# A helical minibinder for a Bacteroidota transcriptional regulator

How can a small protein cover an oily patch that is bordered by charges? This site on a transcriptional regulator from Bacteroidota combines exposed nonpolar side chains with acidic and basic residues and open loop backbone. A binder has to shield the first from water while accommodating the polar groups around them.

The target, possibly one domain of the full protein: MEKDTTIAEEVLCKSRILAIKDTSDILCGKWKIFILGTLLVTGKMRFMELLHTIDGIGKKMLSKELHDLELNGLIHRTEIKTKPITVEYQLSKQGKTLSKLIEEMITWGSQYRKDLLNLHEKKMNTEI

The starting 76-residue binder: SKSKAEVAEELIAAEKRAAAAGVDPVEALNEELEKIEDPELRLYQRNFLMVYAHNAKSGRGLEVMKLLLAKIKENQ

Predicted complex (target, then binder):
Amino acid sequence: MEKDTTIAEEVLCKSRILAIKDTSDILCGKWKIFILGTLLVTGKMRFMELLHTIDGIGKKMLSKELHDLELNGLIHRTEIKTKPITVEYQLSKQGKTLSKLIEEMITWGSQYRKDLLNLHEKKMNTEI
Amino acid sequence: SKSKAEVAEELIAAEKRAAAAGVDPVEALNEELEKIEDPELRLYQRNFLMVYAHNAKSGRGLEVMKLLLAKIKENQ
């Protein structure tokens, strides 16, 4: 009984580590969060609209990031039969579920930055 | 209940007021966000501010907010 419980706990622990690694791999890079956040705000966007909205990203990098997000099921790429053909990107249902995770990351990072600034000010005052 | 376009218009107006007052718009908008209790509205506004802040570093913050508003209206 104790060995069975310990084995179940080890499997659960390894499963959580794998889940963290998968999440990290899916969201890696500095652009995916901005792309997802932009699509959350606007709904649908064309490639050139995204390119103009995300300062500093190049065409090749944006294309790569969008491809990765599509392969991971976080966005949909839709061709619309217009003249000329229009390609639009939008969050998938699964991509929308990442919104809460991204919000928690922003909240934590903001508090972390405030704490670092307060610590830095404290050190400066102490050194006098 | 407020629409996405109404929220975007309010944020653009708040940015202009902060800039005119010589206050950092990112800091001023972030303080207002912390008072919002509606989780859906808070999530939307936080992501809008994140996009603004990224583009504000190069002086394109307000321009991008207006582009986002135009797209929101186009998408309904």

All structures and effects on binding here come from prediction, so they are plausible estimates and not measurements. The binder meets the target mainly through its helices 3 and 4. Each variant is made from the best design so far and compared with it, and its swaps are kept only if it comes out ahead.

## Helix 3 and the start of helix 4

What does Val51Thr/Arg60Lys do? It underperforms in silico. Val51 rests against the target's Thr38, whereas the similarly sized but polar threonine only grazes that area. Lys60 keeps arginine's salt bridge to target Asp55 but loses its hydrogen bond to the backbone of target His52. Either change could be responsible.

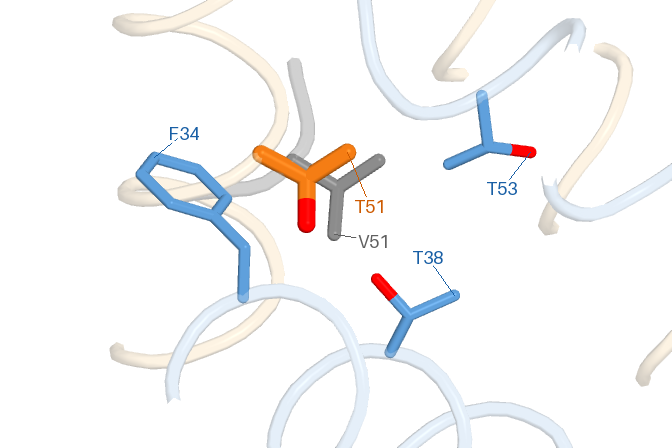
Val51Thr near target Phe34, Thr38 and Thr53, with the old side chain gray, the new one orange and target residues blue. In every panel, a dashed line is a polar contact in that particular model; the description keeps to bonds found in a majority of the models.

How does Tyr44Phe/Arg60Glu fare? The predicted loss is large. Phenylalanine lies against the target's Val41 just as tyrosine does, but Glu60 gives up both of arginine's links, to target His52 and Asp55. Putting an acid where a base had paired with aspartate is the likelier cause.

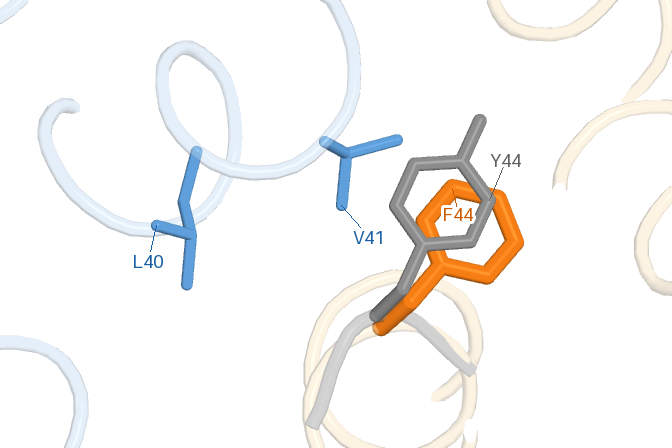
Tyr44Phe beside target Leu40 and Val41.

What follows from Phe48Asn alone, in helix 3? The variant is less likely to bind, by the model. Asparagine still reaches the target's Val41, but a small amide probably covers that nonpolar side chain less well than an aromatic ring does.

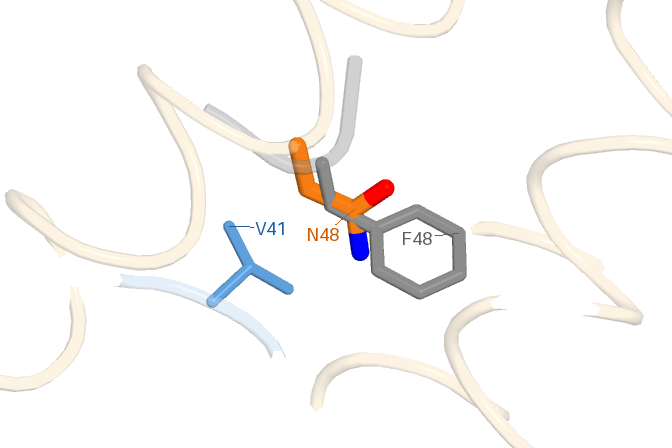
Phe48Asn beside target Val41.

And from Asn47Ile, one position earlier? This swap is expected to help, and it is carried forward. Asn47 sits against the target's Gly37 and Leu40, and isoleucine keeps both while adding Val41. Binder Val51 also gains contact with target Phe34. Glycine leaves room on the target helix, and a hydrocarbon can plausibly fill it without the cost of stripping water from an amide.

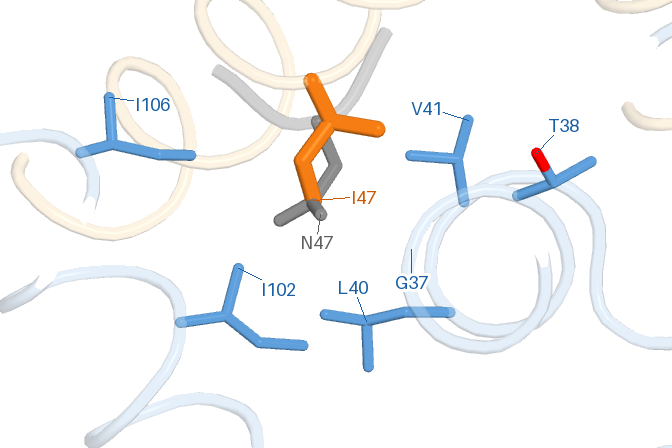
Asn47Ile among target Gly37, Thr38, Leu40, Val41, Ile102 and Ile106.

## Along helices 3 and 4

What happens with Leu68Val/Glu74Asp, which shortens two side chains in helix 4? The result is a predicted loss. Leu68 leans on the target's Thr42, which valine hardly reaches. Asp74 no longer sits near the like charge of target Glu49, which should be harmless, so the lost packing is the more plausible explanation.

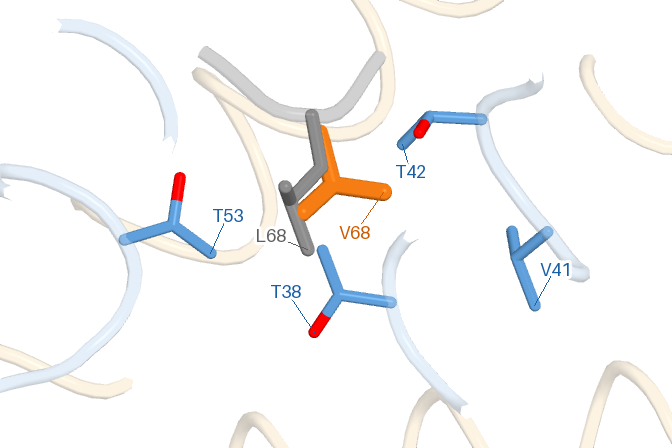
Leu68Val near target Thr38, Val41, Thr42 and Thr53.

What about Val51Ile/Leu67Phe, which enlarges a side chain in each helix? It outperforms in silico and becomes the best design so far. Ile51 touches the target's Thr38 as well as Phe34, the valine's partner. Phe67 keeps leucine's contact with target His52 and extends to Glu49. Both appear to cover more surface, though their shares of the gain cannot be separated.

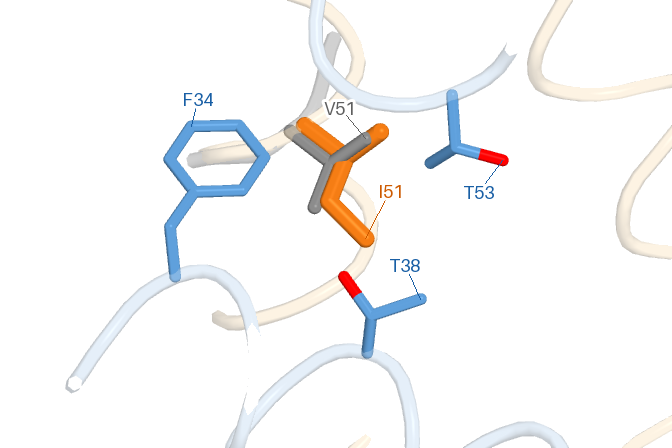
Val51Ile near target Phe34, Thr38 and Thr53.

How does His54Gln/Phe67Lys compare? The pair is expected to hurt. Gln54 keeps histidine's hydrogen bond to the backbone of target Asp55 and its contact with Phe34, but trades target Trp31 for Ile54. Lys67 abandons the ring's contacts with target Glu49 and His52, forming no salt bridge despite the nearby acid. Binder Ile51 also slips off target Phe34.

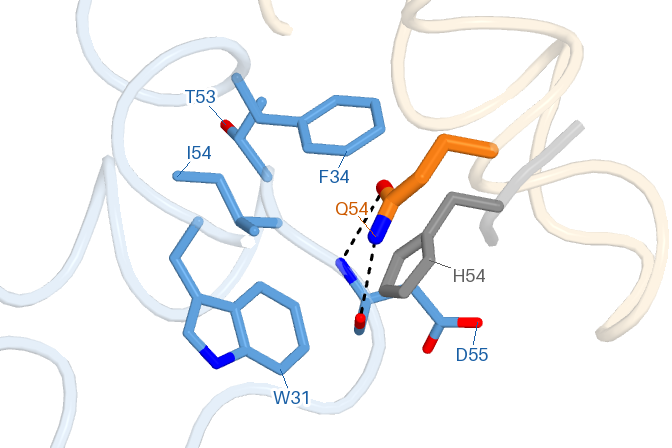
His54Gln near target Trp31, Phe34, Ile54 and Asp55.

What if the combination is Arg46Ser/His54Gln instead? This variant also underperforms in silico. Ser46 touches the target's Ile106, as arginine does. Gln54 makes the same trade as before, and binder Ile51 again loses target Phe34. The repetition suggests that glutamine disturbs nearby packing, although it is never tested alone.

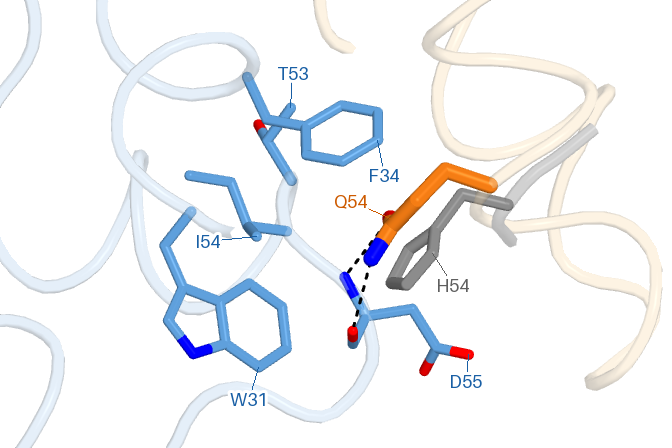
His54Gln, from the variant with Arg46Ser, near target Trp31, Phe34, Ile54 and Asp55.

## Around the rim of the interface

Does Glu34Thr/Tyr44Val, in helices 2 and 3, change anything? Predicted binding stays about level. Thr34 gives up glutamate's salt bridge to the target's Lys114, while Val44 settles against target Val41, which tyrosine now only brushes. Either both changes matter little or they cancel.

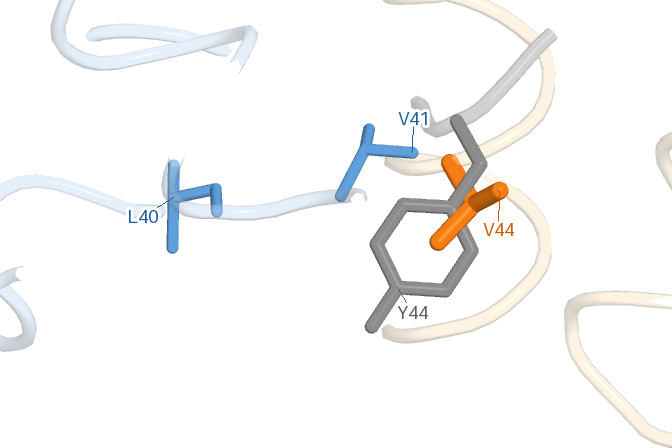
Tyr44Val beside target Leu40 and Val41.

Where does Pro39Arg/Arg60His lead? It leads to a predicted loss. Position 39, in helix 3, only skims the target's Glu103 with either side chain. His60 loses arginine's hydrogen bonds to target His52 and the salt bridge to Asp55. Being shorter and mostly uncharged, histidine is probably a poor substitute.

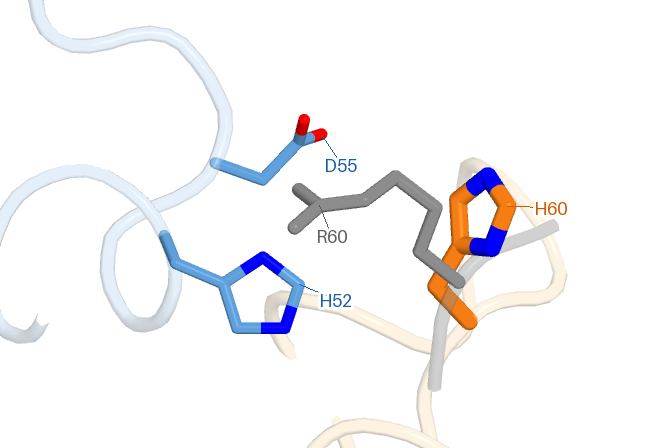
Arg60His near target His52 and Asp55.

What is the effect of Leu43Met/Asn75Arg? Binding becomes less likely, by the model. Methionine keeps leucine's contacts with the target's Ser99 and Glu103 but loses Leu40. Near the end of helix 4, Asn75 hydrogen-bonds to the backbone of target Thr42 and Lys44, and arginine retains only the bond to Lys44. Each swap may loosen its own end of the interface.

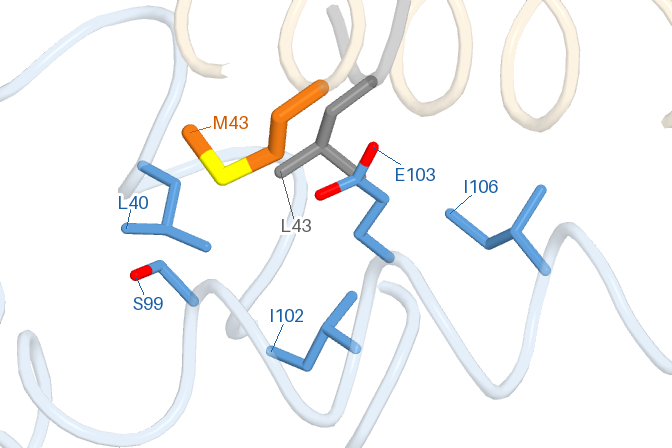
Leu43Met among target Leu40, Ser99, Ile102, Glu103 and Ile106.

How does helix 4 take Phe67Val/Ile72Leu? These swaps are expected to hurt. Valine leaves the target's Glu49 and scarcely reaches His52, both of which the ring had covered. Leu72 only skims target Thr42, where isoleucine made firm contact. Both positions remain nonpolar, so size and shape seem to matter too.

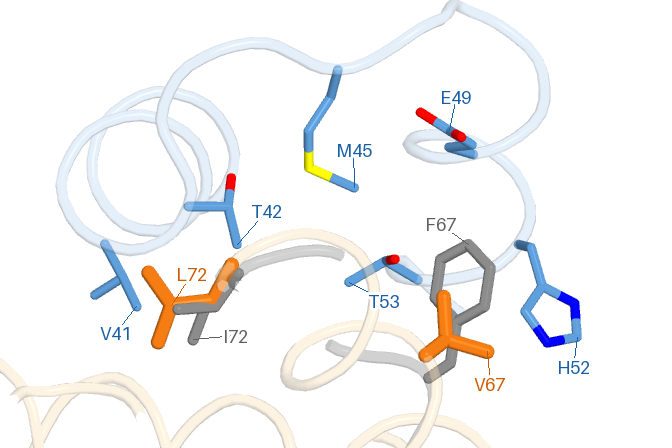
Phe67Val/Ile72Leu near target Val41, Thr42, Glu49 and His52.

What comes of Tyr44Phe/Glu63Lys? The model finds little difference. Phe44 rests on the target's Val41 more steadily than tyrosine, and position 63, in helix 4, goes from a glancing contact with target His52 to no lasting one. That Tyr44Phe is tolerated here supports blaming Arg60Glu for the earlier large loss.

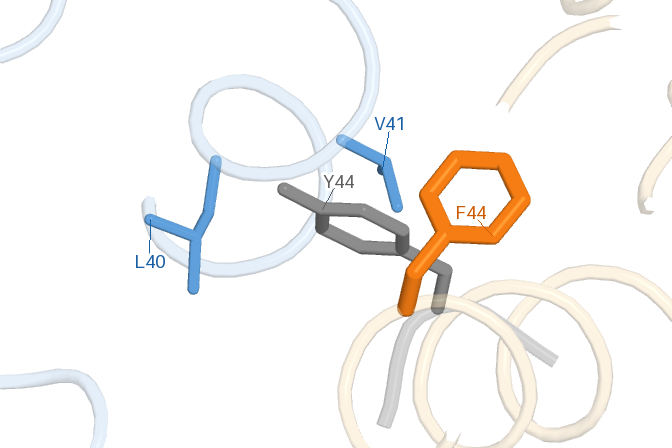
Tyr44Phe, from the variant with Glu63Lys, beside target Leu40 and Val41.

What does Arg60Gly/Lys71Glu do to helix 4? It underperforms in silico by a wide margin. Glycine has no side chain to hold the target's His52 and Asp55. Lys71 lies against target Met45 and forms a salt bridge with Glu49, whereas Glu71 loses Met45 and sets one acid against another. Removing both bases from this acidic stretch probably explains the size of the loss.

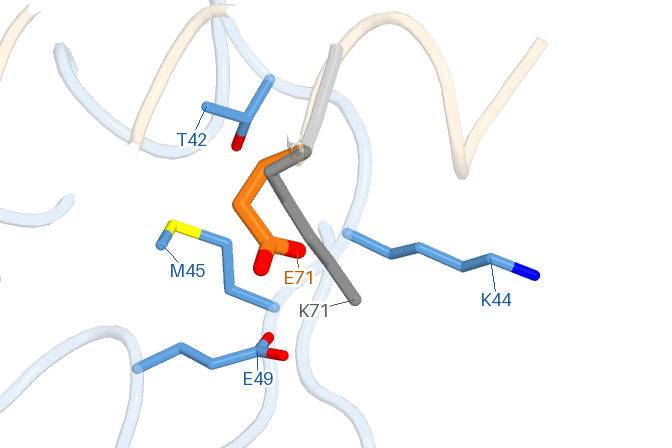
Lys71Glu near target Thr42, Lys44, Met45 and Glu49.

And Ser58Arg, at the end of helix 3? The prediction is essentially unchanged. Serine's hydrogen bond to the target's Asp55 becomes a salt bridge, while binder Glu34 loses its pairing with target Lys114. Since binder Arg60 already engages Asp55, a second base may have little to add.

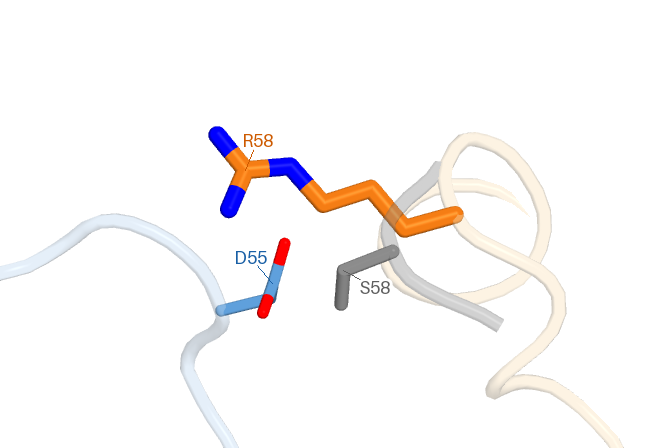
Ser58Arg beside target Asp55.

## The central patch and its flanks

How does Gln45Trp/His54Asn, both in helix 3, turn out? It gives a predicted gain, and both swaps are kept. Position 45 makes no lasting contact with the target before or after. Asn54 lets go of target Trp31 but keeps Phe34 and the hydrogen bond to the backbone of Asp55. Unlike in the Gln54 variants, binder Ile51 stays on target Phe34. The contacts do not explain the gain, and neither swap can claim it alone.

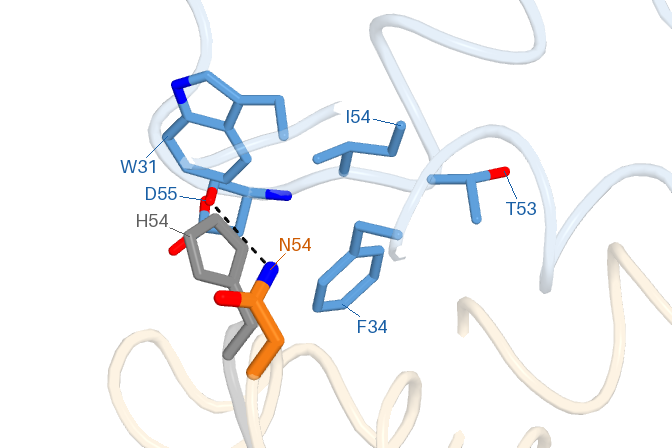
His54Asn near target Trp31, Phe34, Ile54 and Asp55.

What about Asn30Arg/Met50Leu? It performs about the same in silico. Position 30, in helix 2, stays clear of the target with either residue. Leu50 touches target Phe34 and Ile106 just as methionine does, suggesting that either nonpolar side chain suits this spot.

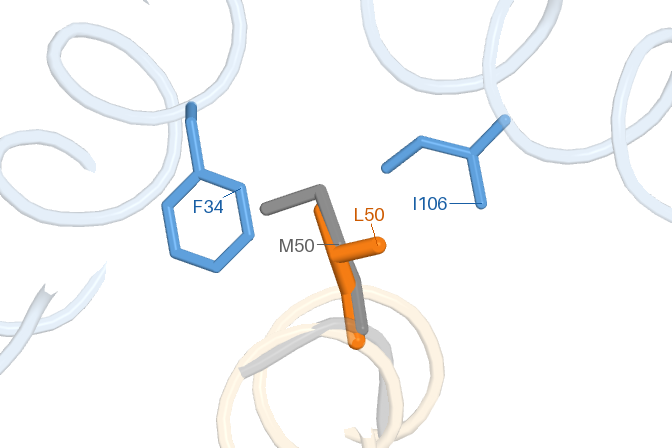
Met50Leu near target Phe34 and Ile106.

What does Ile51Thr do on its own? The swap is expected to hurt. Isoleucine fits against the target's Phe34 and Thr38, while threonine loses both and only brushes Thr53. As the earlier Val51Thr variant hinted, a small polar side chain seems ill suited to this patch.

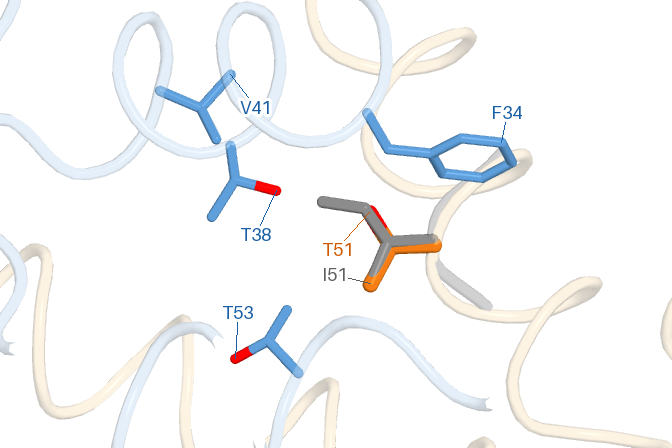
Ile51Thr near target Phe34, Thr38, Val41 and Thr53.

How does Lys4Leu/Asn75Asp, near the two ends of the chain, fare? It is less likely to bind, by the model. In helix 1, Leu4 keeps lysine's contact with the target's Val41 but cannot hydrogen-bond to the backbone of Leu40. Asp75 loses the bonds to the backbone of target Thr42 and Lys44, plausibly because a carboxylate cannot donate to carbonyl oxygens as an amide can. Binder Ile72 also comes away from target Val41 and Thr42.

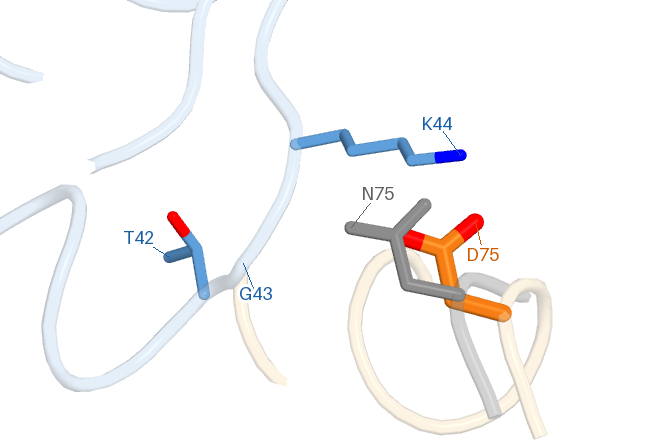
Asn75Asp near target Thr42, Gly43 and Lys44.

## What this target wants

The best design overall carries Gln45Trp/Asn47Ile/Val51Ile/His54Asn/Leu67Phe. It far outperforms the start in silico, and its interface is predicted with confidence.

Its sequence: SKSKAEVAEELIAAEKRAAAAGVDPVEALNEELEKIEDPELRLYWRIFLMIYANNAKSGRGLEVMKFLLAKIKENQ

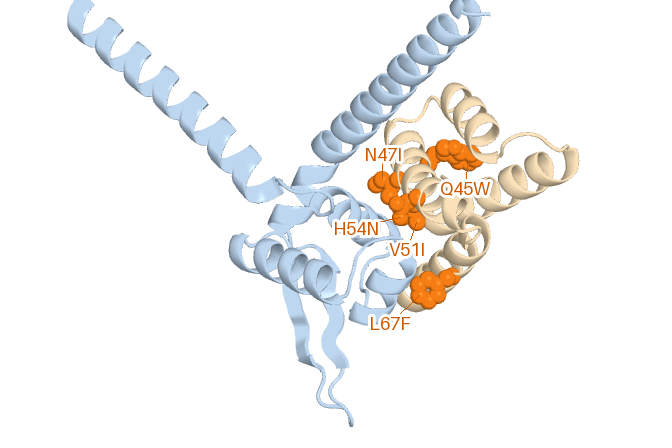
The final complex, with the target pale blue, the binder pale orange and side chains that differ from the start as orange spheres.

The predictions favor a nonpolar face on helix 3. Binder Ile47 and Phe48 cover the target's Gly37, Leu40 and Val41, Ile51 meets Phe34 and Thr38, and methionine or leucine at 50 spans Phe34 and Ile106. These are flanked by Leu43 and by Asn54, which bonds to the target's backbone. In helix 4, the favored design keeps a ring at 67 against target Glu49 and His52, with Leu68 and Ile72 against target Thr53 and Thr42.

Around this core, the predictions favor specific polar partners, though the evidence comes from paired swaps. Binder Arg60 engages target His52 and Asp55, and every variant replacing it falls behind. Lys71 pairs with target Glu49, and Asn75 bonds to the backbone of target Thr42 and Lys44. Binder positions 30, 34, 44, 58 and 63 appear more forgiving.

The predictions argue against small polar residues at 47, 48 and 51 and, less directly, against glutamine at 54, shorter side chains at 67 and 68, and acids at 60, 71 and 75.